# Side-chain swaps in a minibinder against Cas2

The target is Aeropyrum Cas2, a CRISPR-associated endoribonuclease. Its binding site consists mostly of strands, with neighbouring loops and a short helical stretch.

Target sequence: MALRVVVVYDISDDGVRLRVARTLESWGLYRIQRSAFVGRMQRARMRDLARLLEGMIDPGTDTVHIIPLPSHEWERTLVLGTPWGERRVASAALLQG

Starting binder, 81 residues: SLKFNFKNMSPKQAALLIAAIVAYLGLEQGMSKEDVEKIAKYFFKKELKQYKNSGEFVIKPSDLEKYGLDYDEFKELFEEL

Computed backbone of the complex, before any changes:
Amino acid sequence: MALRVVVVYDISDDGVRLRVARTLESWGLYRIQRSAFVGRMQRARMRDLARLLEGMIDPGTDTVHIIPLPSHEWERTLVLGTPWGERRVASAALLQG
Amino acid sequence: SLKFNFKNMSPKQAALLIAAIVAYLGLEQGMSKEDVEKIAKYFFKKELKQYKNSGEFVIKPSDLEKYGLDYDEFKELFEEL
């Protein structure tokens, strides 16, 4: 069963960023903004994509989030690279409206 | 809830995620790629500005309804239920 997937990333090197974008397109994801792709993907394929991208990025400077939807799949979000540190994000306010 | 994922995202990345989900709903509804890209750009800027001003990301039903998008479906994608 395919899941809705969002991929968002922050990649420093222009060459790597281009290669990541090309890879996401070749896997059937649509670019909806400069650093955001959306589409459908089998759960097992998310792990395969994560392994592939991990070999392409610099974990010291780059971050990739591969996020399955709906929200009950959050535990299966794949994070590559150096995630942004501990922070407060107002997700509750987002959901109250 | 995106509580877990927002904990590991910058405000810029969180705003981008919100915009991407809105665009994805538009694509599934049959909106053109050009239109969903415009909507994504709008929501990204709007939510990032909202966050800078108030420390919160806010989506109202009216924000989505003017594009014919279902607020309850959007909310379900973000809520932990």
């Amino acid at each position: 069963m395919a899941l809705r997937v969002v991929v968002v990333y922050d990649i420093s090197d222009d060459g790597v960023r281009l290669r990541v974008a090309r890879t996401l397109e070749s896997w059937g994801l649509y670019r909806i903004q400069r650093s955001a792709f959306v589409g459908r993907m089998q759960r097992a394929r998310m792990r395969d994509l994560a392994r592939l991208l991990e070999g392409m990025i610099d974990p010291g400077t780059d971050t990739v989030h591969i996020i399955p939807l709906p929200s009950h799949e959050w535990e299966r979000t794949l994070v590559l690279g150096t995630p942004w540190g501990e922070r407060r994000v107002a997700s509750a306010a987002l959901l109250q409206g | 809830s995106l509580k877990f994922n927002f904990k590991n995202m910058s405000p810029k990345q969180a705003a981008l995620l919100i915009a991407a989900i809105v665009a994805y709903l538009g694509l599934e509804q049959g909106m053109s790629k050009e239109d969903v890209e415009k909507i994504a750009k709008y929501f990204f800027k709007k939510e990032l500005k909202q966050y800078k001003n108030s420390g919160e990301f806010v989506i109202k039903p009216s924000d989505l309804e003017k594009y014919g998008l279902d607020y309850d479906e959007f909310k379900e994608l973000f809520e932990e239920l």

All structures here are computer-generated, and every effect on binding is predicted from them rather than measured. Each design alters the incumbent, the best binder so far.

## p.Leu77Phe

Binder Leu77, in helix 4, rests against target Arg4, Leu69 and Pro70 and shares a backbone hydrogen bond with Ser71. Does a ring help?

The design ranks about the same, and the incumbent stays. Phenylalanine keeps these contacts except Pro70, so its bulk apparently adds little.

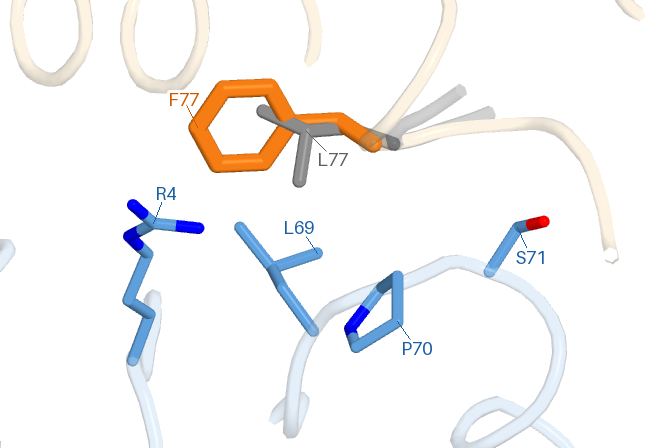
The swap p.Leu77Phe near target Arg4, Leu69 and Ser71, with the old side chain gray, the new orange and target residues blue. Here and below, any dashes link polar atoms that lie close in one sampled model; only those that persist from model to model count as bonds in the text.

## p.Glu28Ile/p.Glu80Arg

In helix 1, binder Glu28 forms salt bridges with target Arg4 and Arg40, while loop residue Glu80 grazes target Ser71. Can both acids go?

Predicted affinity decreases sharply, and no reliable pose emerges. Losing the salt bridges is a plausible cause, though neither swap is isolated.

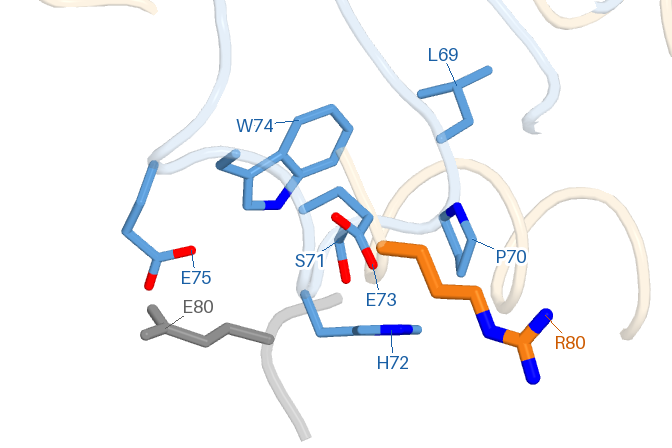
The swap p.Glu80Arg, laid onto the earlier pose, near target Ser71 and His72.

## p.Met9Asn/p.Phe44Tyr

The binder's loop residue Met9 lies against target His65 and Ile67, and Phe44 in helix 2 brushes target Gln33. What does added polarity do?

This is a far poorer predicted binder, with no dependable placement. Asparagine may lack methionine's nonpolar reach, but the tyrosine could also contribute.

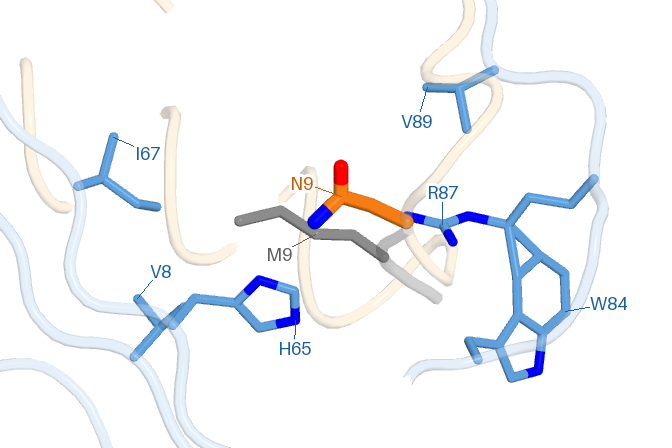
The swap p.Met9Asn, laid onto the earlier pose, near target His65 and Ile67.

## p.Gln13Met/p.Leu17Phe

In binder helix 1, Gln13 skims target Tyr9, Asp10, Thr63 and His65, while Leu17 meets target Val6 and Ile67. Is there room for more hydrophobic bulk?

The design ranks better and becomes the incumbent. Met13 settles against target Val8, Tyr9, Asp10 and His65, and Phe17 adds target Leu69 and Trp74 to leucine's contacts. Fuller burial of nonpolar surface probably helps, through either swap or both.

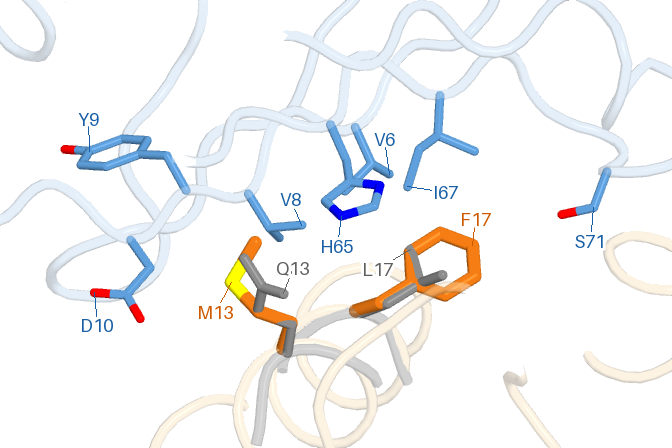
The swaps p.Gln13Met/p.Leu17Phe near target Val6, Val8, His65 and Ile67.

## p.Glu76Ser

Binder Glu76, in helix 4, only just reaches target Pro70. Does its charge matter?

Predicted affinity is essentially unchanged, and the swap is dropped. Serine is equally peripheral, and new contacts elsewhere, from binder Lys7 to target Val89 and binder Leu77 to target Arg4, bring no evident benefit.

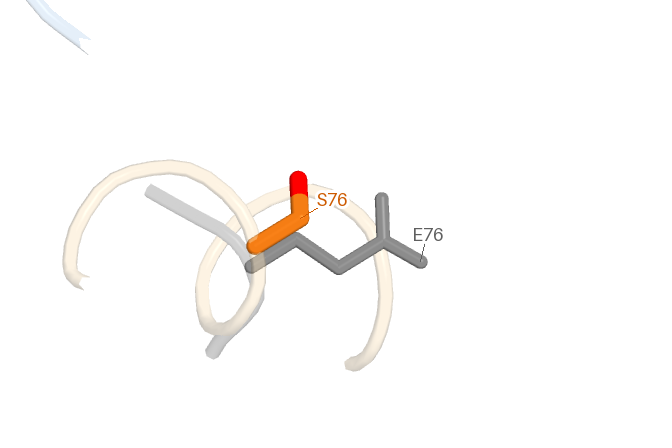
The swap p.Glu76Ser, with no target residue close enough to draw.

## p.Asn5Val

Asn5, in binder strand 1, has no steady partner on the target. Can valine make a difference?

Predicted affinity increases, and Val5 joins the incumbent. It merely grazes target Ser91, Ala92 and Ala93, so contacts explain little. Replacing asparagine, a poor strand former, may favor pairing with this target strand.

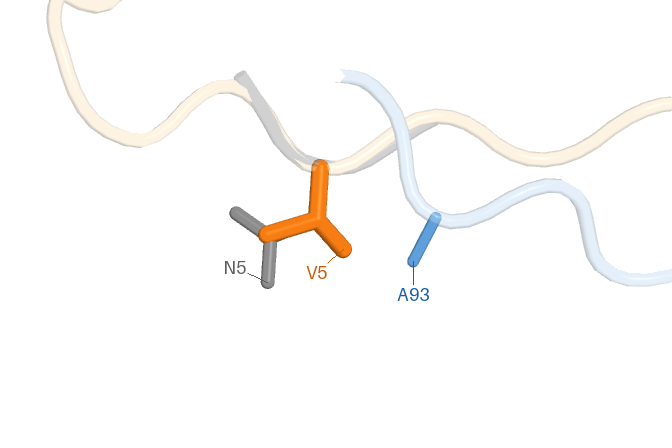
The swap p.Asn5Val beside target Ala93.

## p.Phe4His/p.Phe78Leu

Binder Phe4, in strand 1, brushes target Ala92 and Ala93. Binder Phe78, in helix 4, presses on target Trp74 and Leu94 and makes a backbone hydrogen bond to Ser71. Will smaller residues serve?

The design ranks worse. His4 has no steady contact, and Leu78 retains only a faint one with target Ser71. One or both phenylalanines probably help cover this hydrophobic patch.

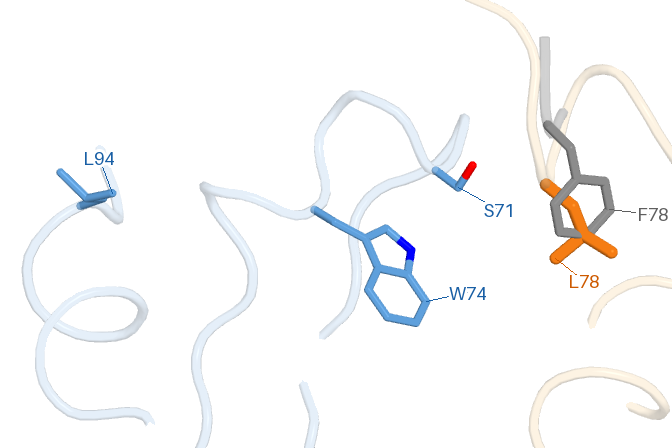
The swap p.Phe78Leu near target Ser71, Trp74 and Leu94.

## p.Phe6Leu/p.Tyr24Phe

Binder Phe6, in strand 1, contacts target Trp74. Binder Tyr24, in helix 1, lies across target Arg4, Val38 and Gly39, hydrogen-bonding to the glycine's backbone. What follows from trimming both?

The ranking hardly moves, so the incumbent stays. Both replacements keep their packing partners, and the lost hydrogen bond appears dispensable here.

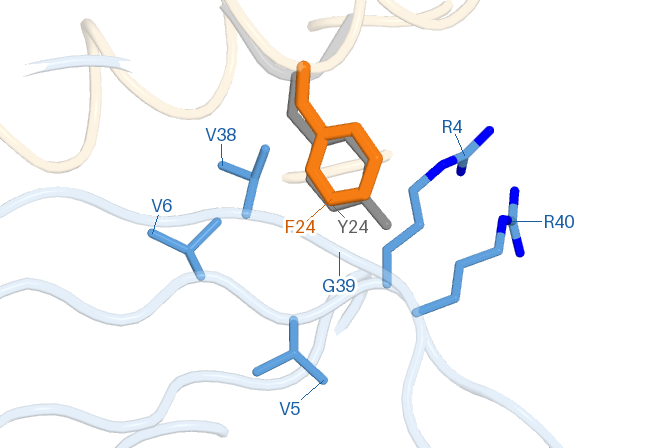
The swap p.Tyr24Phe near target Arg4, Val38 and Gly39.

## p.Met9His/p.Tyr24Arg

Binder Met9 touches target His65 and Ile67, and binder Tyr24 covers target Arg4, Val38 and Gly39. How do histidine and arginine fare?

They give a much poorer predicted binder without a trustworthy pose. Target Arg4 and Arg40 may repel the new arginine, although losing methionine could matter too.

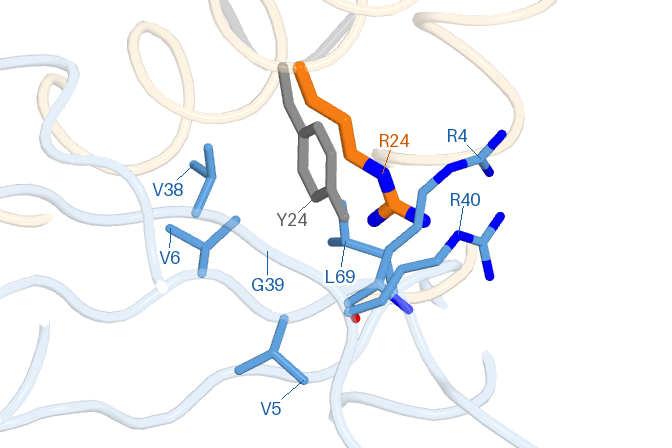
The swap p.Tyr24Arg, laid onto the earlier pose, near target Arg4 and Arg40.

## p.Lys33Arg

Binder Lys33, in helix 2, leans on target Tyr30. Is another positive residue equivalent?

Predicted affinity decreases. Arginine finds no steady partner, and binder Leu16 loses target Ser35 and Ala36. Since charge is conserved, the fit of lysine's slimmer chain probably matters.

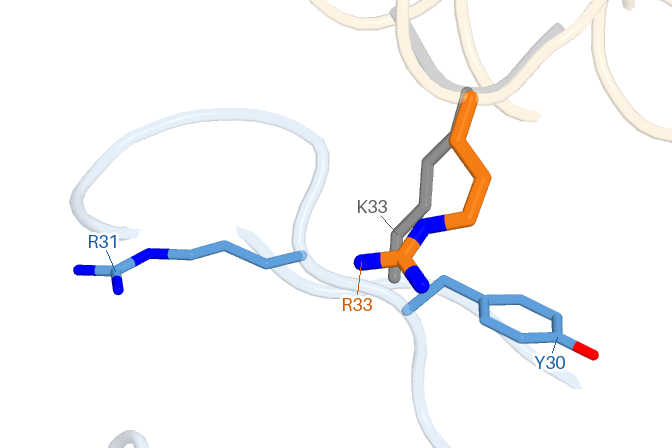
The swap p.Lys33Arg near target Tyr30 and Arg31.

## p.Leu27Met/p.Glu37Tyr

Leu27 in binder helix 1 meets target Tyr30, and Glu37 in helix 2 meets target Ile32. Do longer side chains suit them?

The design ranks far worse and cannot be placed reliably. Crowding is possible, but no contacts show which swap is responsible.

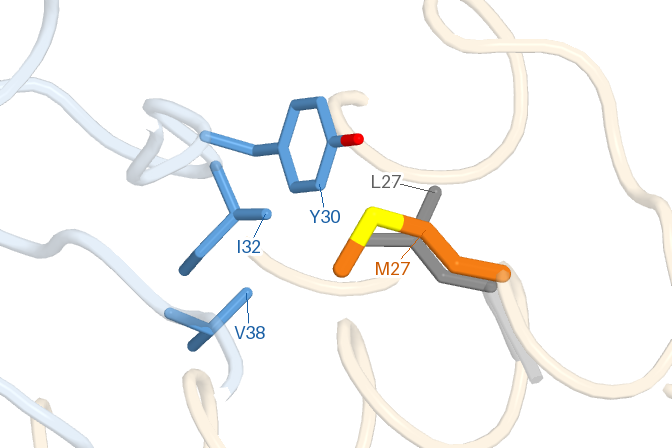
The swap p.Leu27Met, laid onto the earlier pose, near target Tyr30 and Ile32.

## p.Ser10Asn

Binder Ser10 sits in the loop just before helix 1, against target Trp84. What does a slightly larger polar residue do?

Predicted affinity decreases greatly. Asparagine still touches Trp84, so the contacts offer no explanation. Serine may better support the start of the helix.

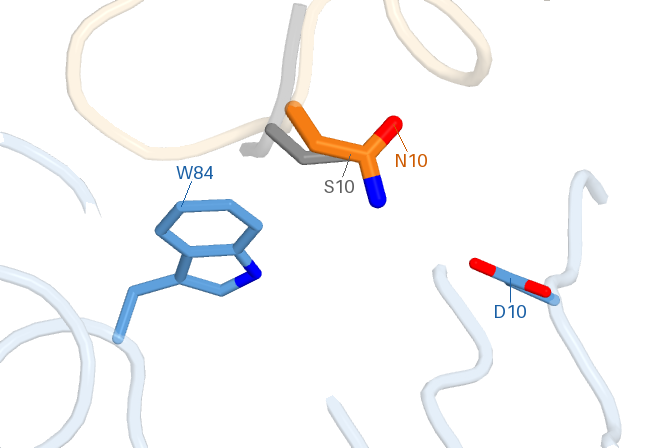
The swap p.Ser10Asn near target Asp10 and Trp84.

## p.Tyr24Phe/p.Lys41Leu

Binder Tyr24 hydrogen-bonds to target Gly39 and contacts Arg4 and Val38, while Lys41 in helix 2 skims target Gln33. Can both lose their polar tips?

The result is a far poorer predicted binder with an uncertain pose. Since Phe24 is tolerated alongside Leu6, suspicion falls on Leu41 or the combination.

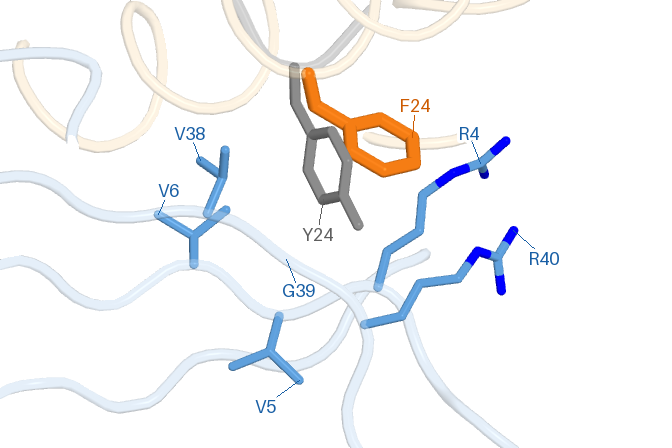
The swap p.Tyr24Phe, laid onto the earlier pose, near target Arg4 and Gly39.

## p.Lys3Ile/p.Ala23Tyr

Lys3 in binder strand 1 contacts target Leu95, and Ala23 in helix 1 abuts target Ile32. Do these nonpolar partners welcome bulkier neighbours?

The pair ranks much worse, yielding no convincing pose. Tyrosine may overfill alanine's space, though the isoleucine cannot be cleared.

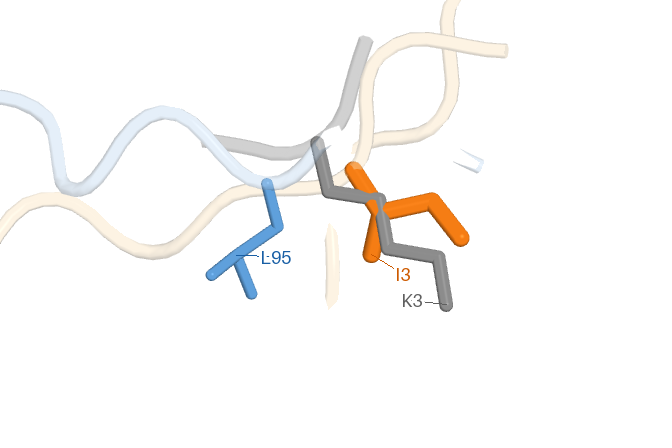
The swap p.Lys3Ile, laid onto the earlier pose, beside target Leu95.

## p.Glu28Tyr/p.Phe78Gln

Binder Glu28 pairs with target Arg4 and Arg40, and binder Phe78 rests on target Trp74 and Leu94. What if one gains a ring and the other loses one?

Predicted affinity decreases steeply, leaving the pose unresolved. Lost charge pairing, lost hydrophobic packing or both could be responsible.

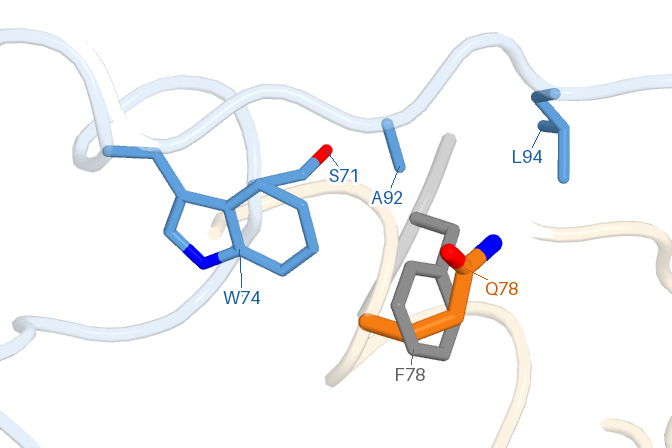
The swap p.Phe78Gln, laid onto the earlier pose, near target Trp74 and Leu94.

## p.Val5Lys/p.Tyr24Leu

Binder Val5 lightly touches target Ser91 through Ala93, while binder Tyr24 spans target Arg4, Val38 and Gly39. Can lysine and leucine stand in?

The design ranks about level, and the incumbent stays. Leu24 keeps target Arg4 and Val38, suggesting that a ring is optional. Lys5 has no steady contact but, like valine, may suit a strand better than asparagine does.

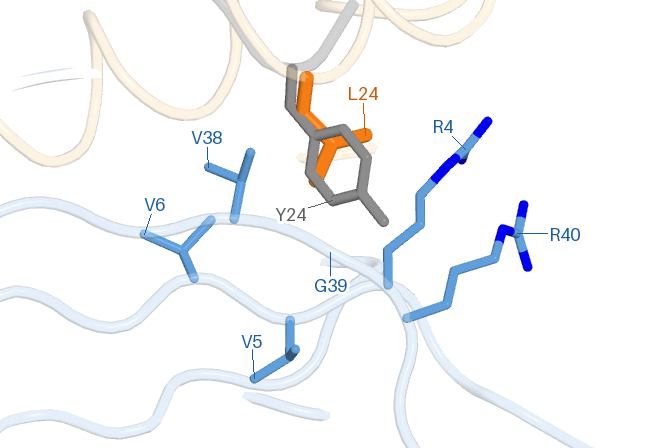
The swap p.Tyr24Leu near target Arg4 and Val38.

## p.Val36Ile/p.Leu77Phe

Val36 in binder helix 2 scarcely reaches target Ile32, and binder Leu77 now holds target Ser71 through backbone hydrogen bonds. What does enlarging both do?

This is a better predicted binder and becomes the incumbent. Ile36 packs against target Ile32, and Phe77 against target Arg4 and Leu69. Binder Phe4 and Glu80 gain target Trp74 and His72, respectively. Phe77 alone is neutral in the starting binder, which hints at Ile36 or the combination, though the background has changed.

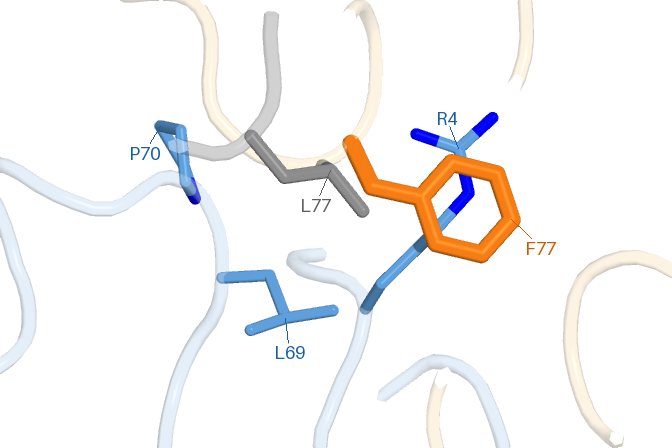
The swap p.Leu77Phe near target Arg4, Leu69 and Pro70.

## p.Lys33Arg/p.Leu81Pro

Binder Lys33 lies on target Tyr30, while the binder's terminal Leu81 has no steady contact. How does arginine fare alongside proline?

The design ranks far worse, and its pose shifts. Arg33 only grazes target Arg31, Pro81 meets target His72, and binder Phe4, Leu16 and Glu28 lose packing contacts. Arginine is unfavorable alone, and proline may compound that.

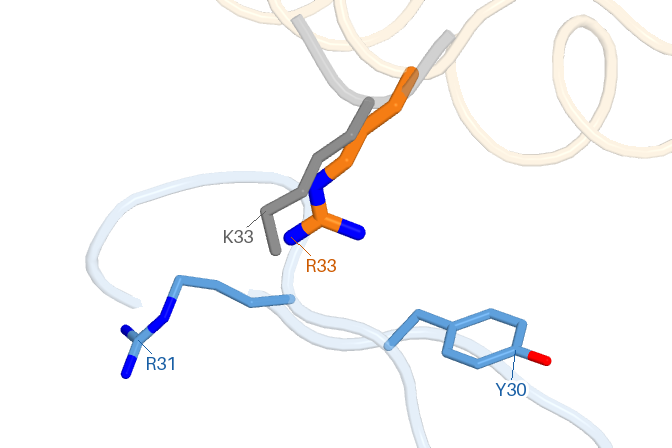
The swap p.Lys33Arg near target Tyr30 and Arg31.

## p.Asn5Val/p.Gln13Met/p.Leu17Phe/p.Val36Ile/p.Leu77Phe

The best design carries these swaps and ranks far better than the start, with a confidently predicted interface.

Final sequence: SLKFVFKNMSPKMAALFIAAIVAYLGLEQGMSKEDIEKIAKYFFKKELKQYKNSGEFVIKPSDLEKYGLDYDEFKEFFEEL

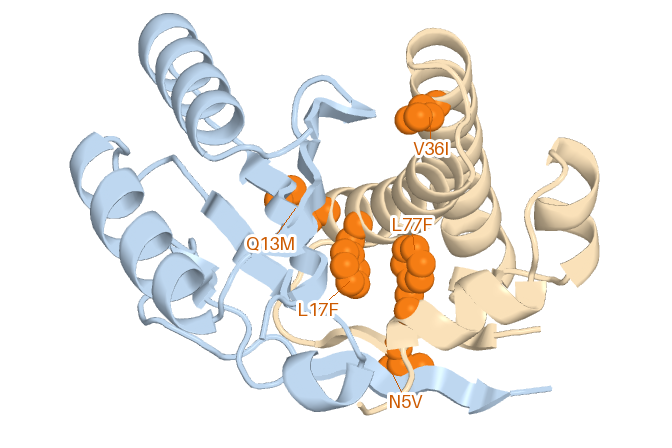
The final complex, with the target pale blue, the binder pale orange and side chains differing from the start as orange spheres.

The predictions favor a hydrophobic binder face: Met13 and Phe17 over target Val8, Val6 and Ile67, Phe77 on target Leu69, and Phe4 and Phe78 on target Trp74 and Leu94. Around target Ile32, the favored design combines small Ala20, Ala23 and Ala40 with Ile36. Binder strand 1 pairs with the target's last strand through its backbone, and position 5 seems to need a strand-compatible residue.

Binder position 24 accepts tyrosine, phenylalanine or leucine in some combinations, while Glu28 complements target Arg4 and Arg40. Single swaps argue for keeping binder Ser10 and Lys33. Less certainly, paired swaps argue against polar residues at binder positions 9 and 78, positive charge at 24, bulk at 23 and loss of the acid at 28.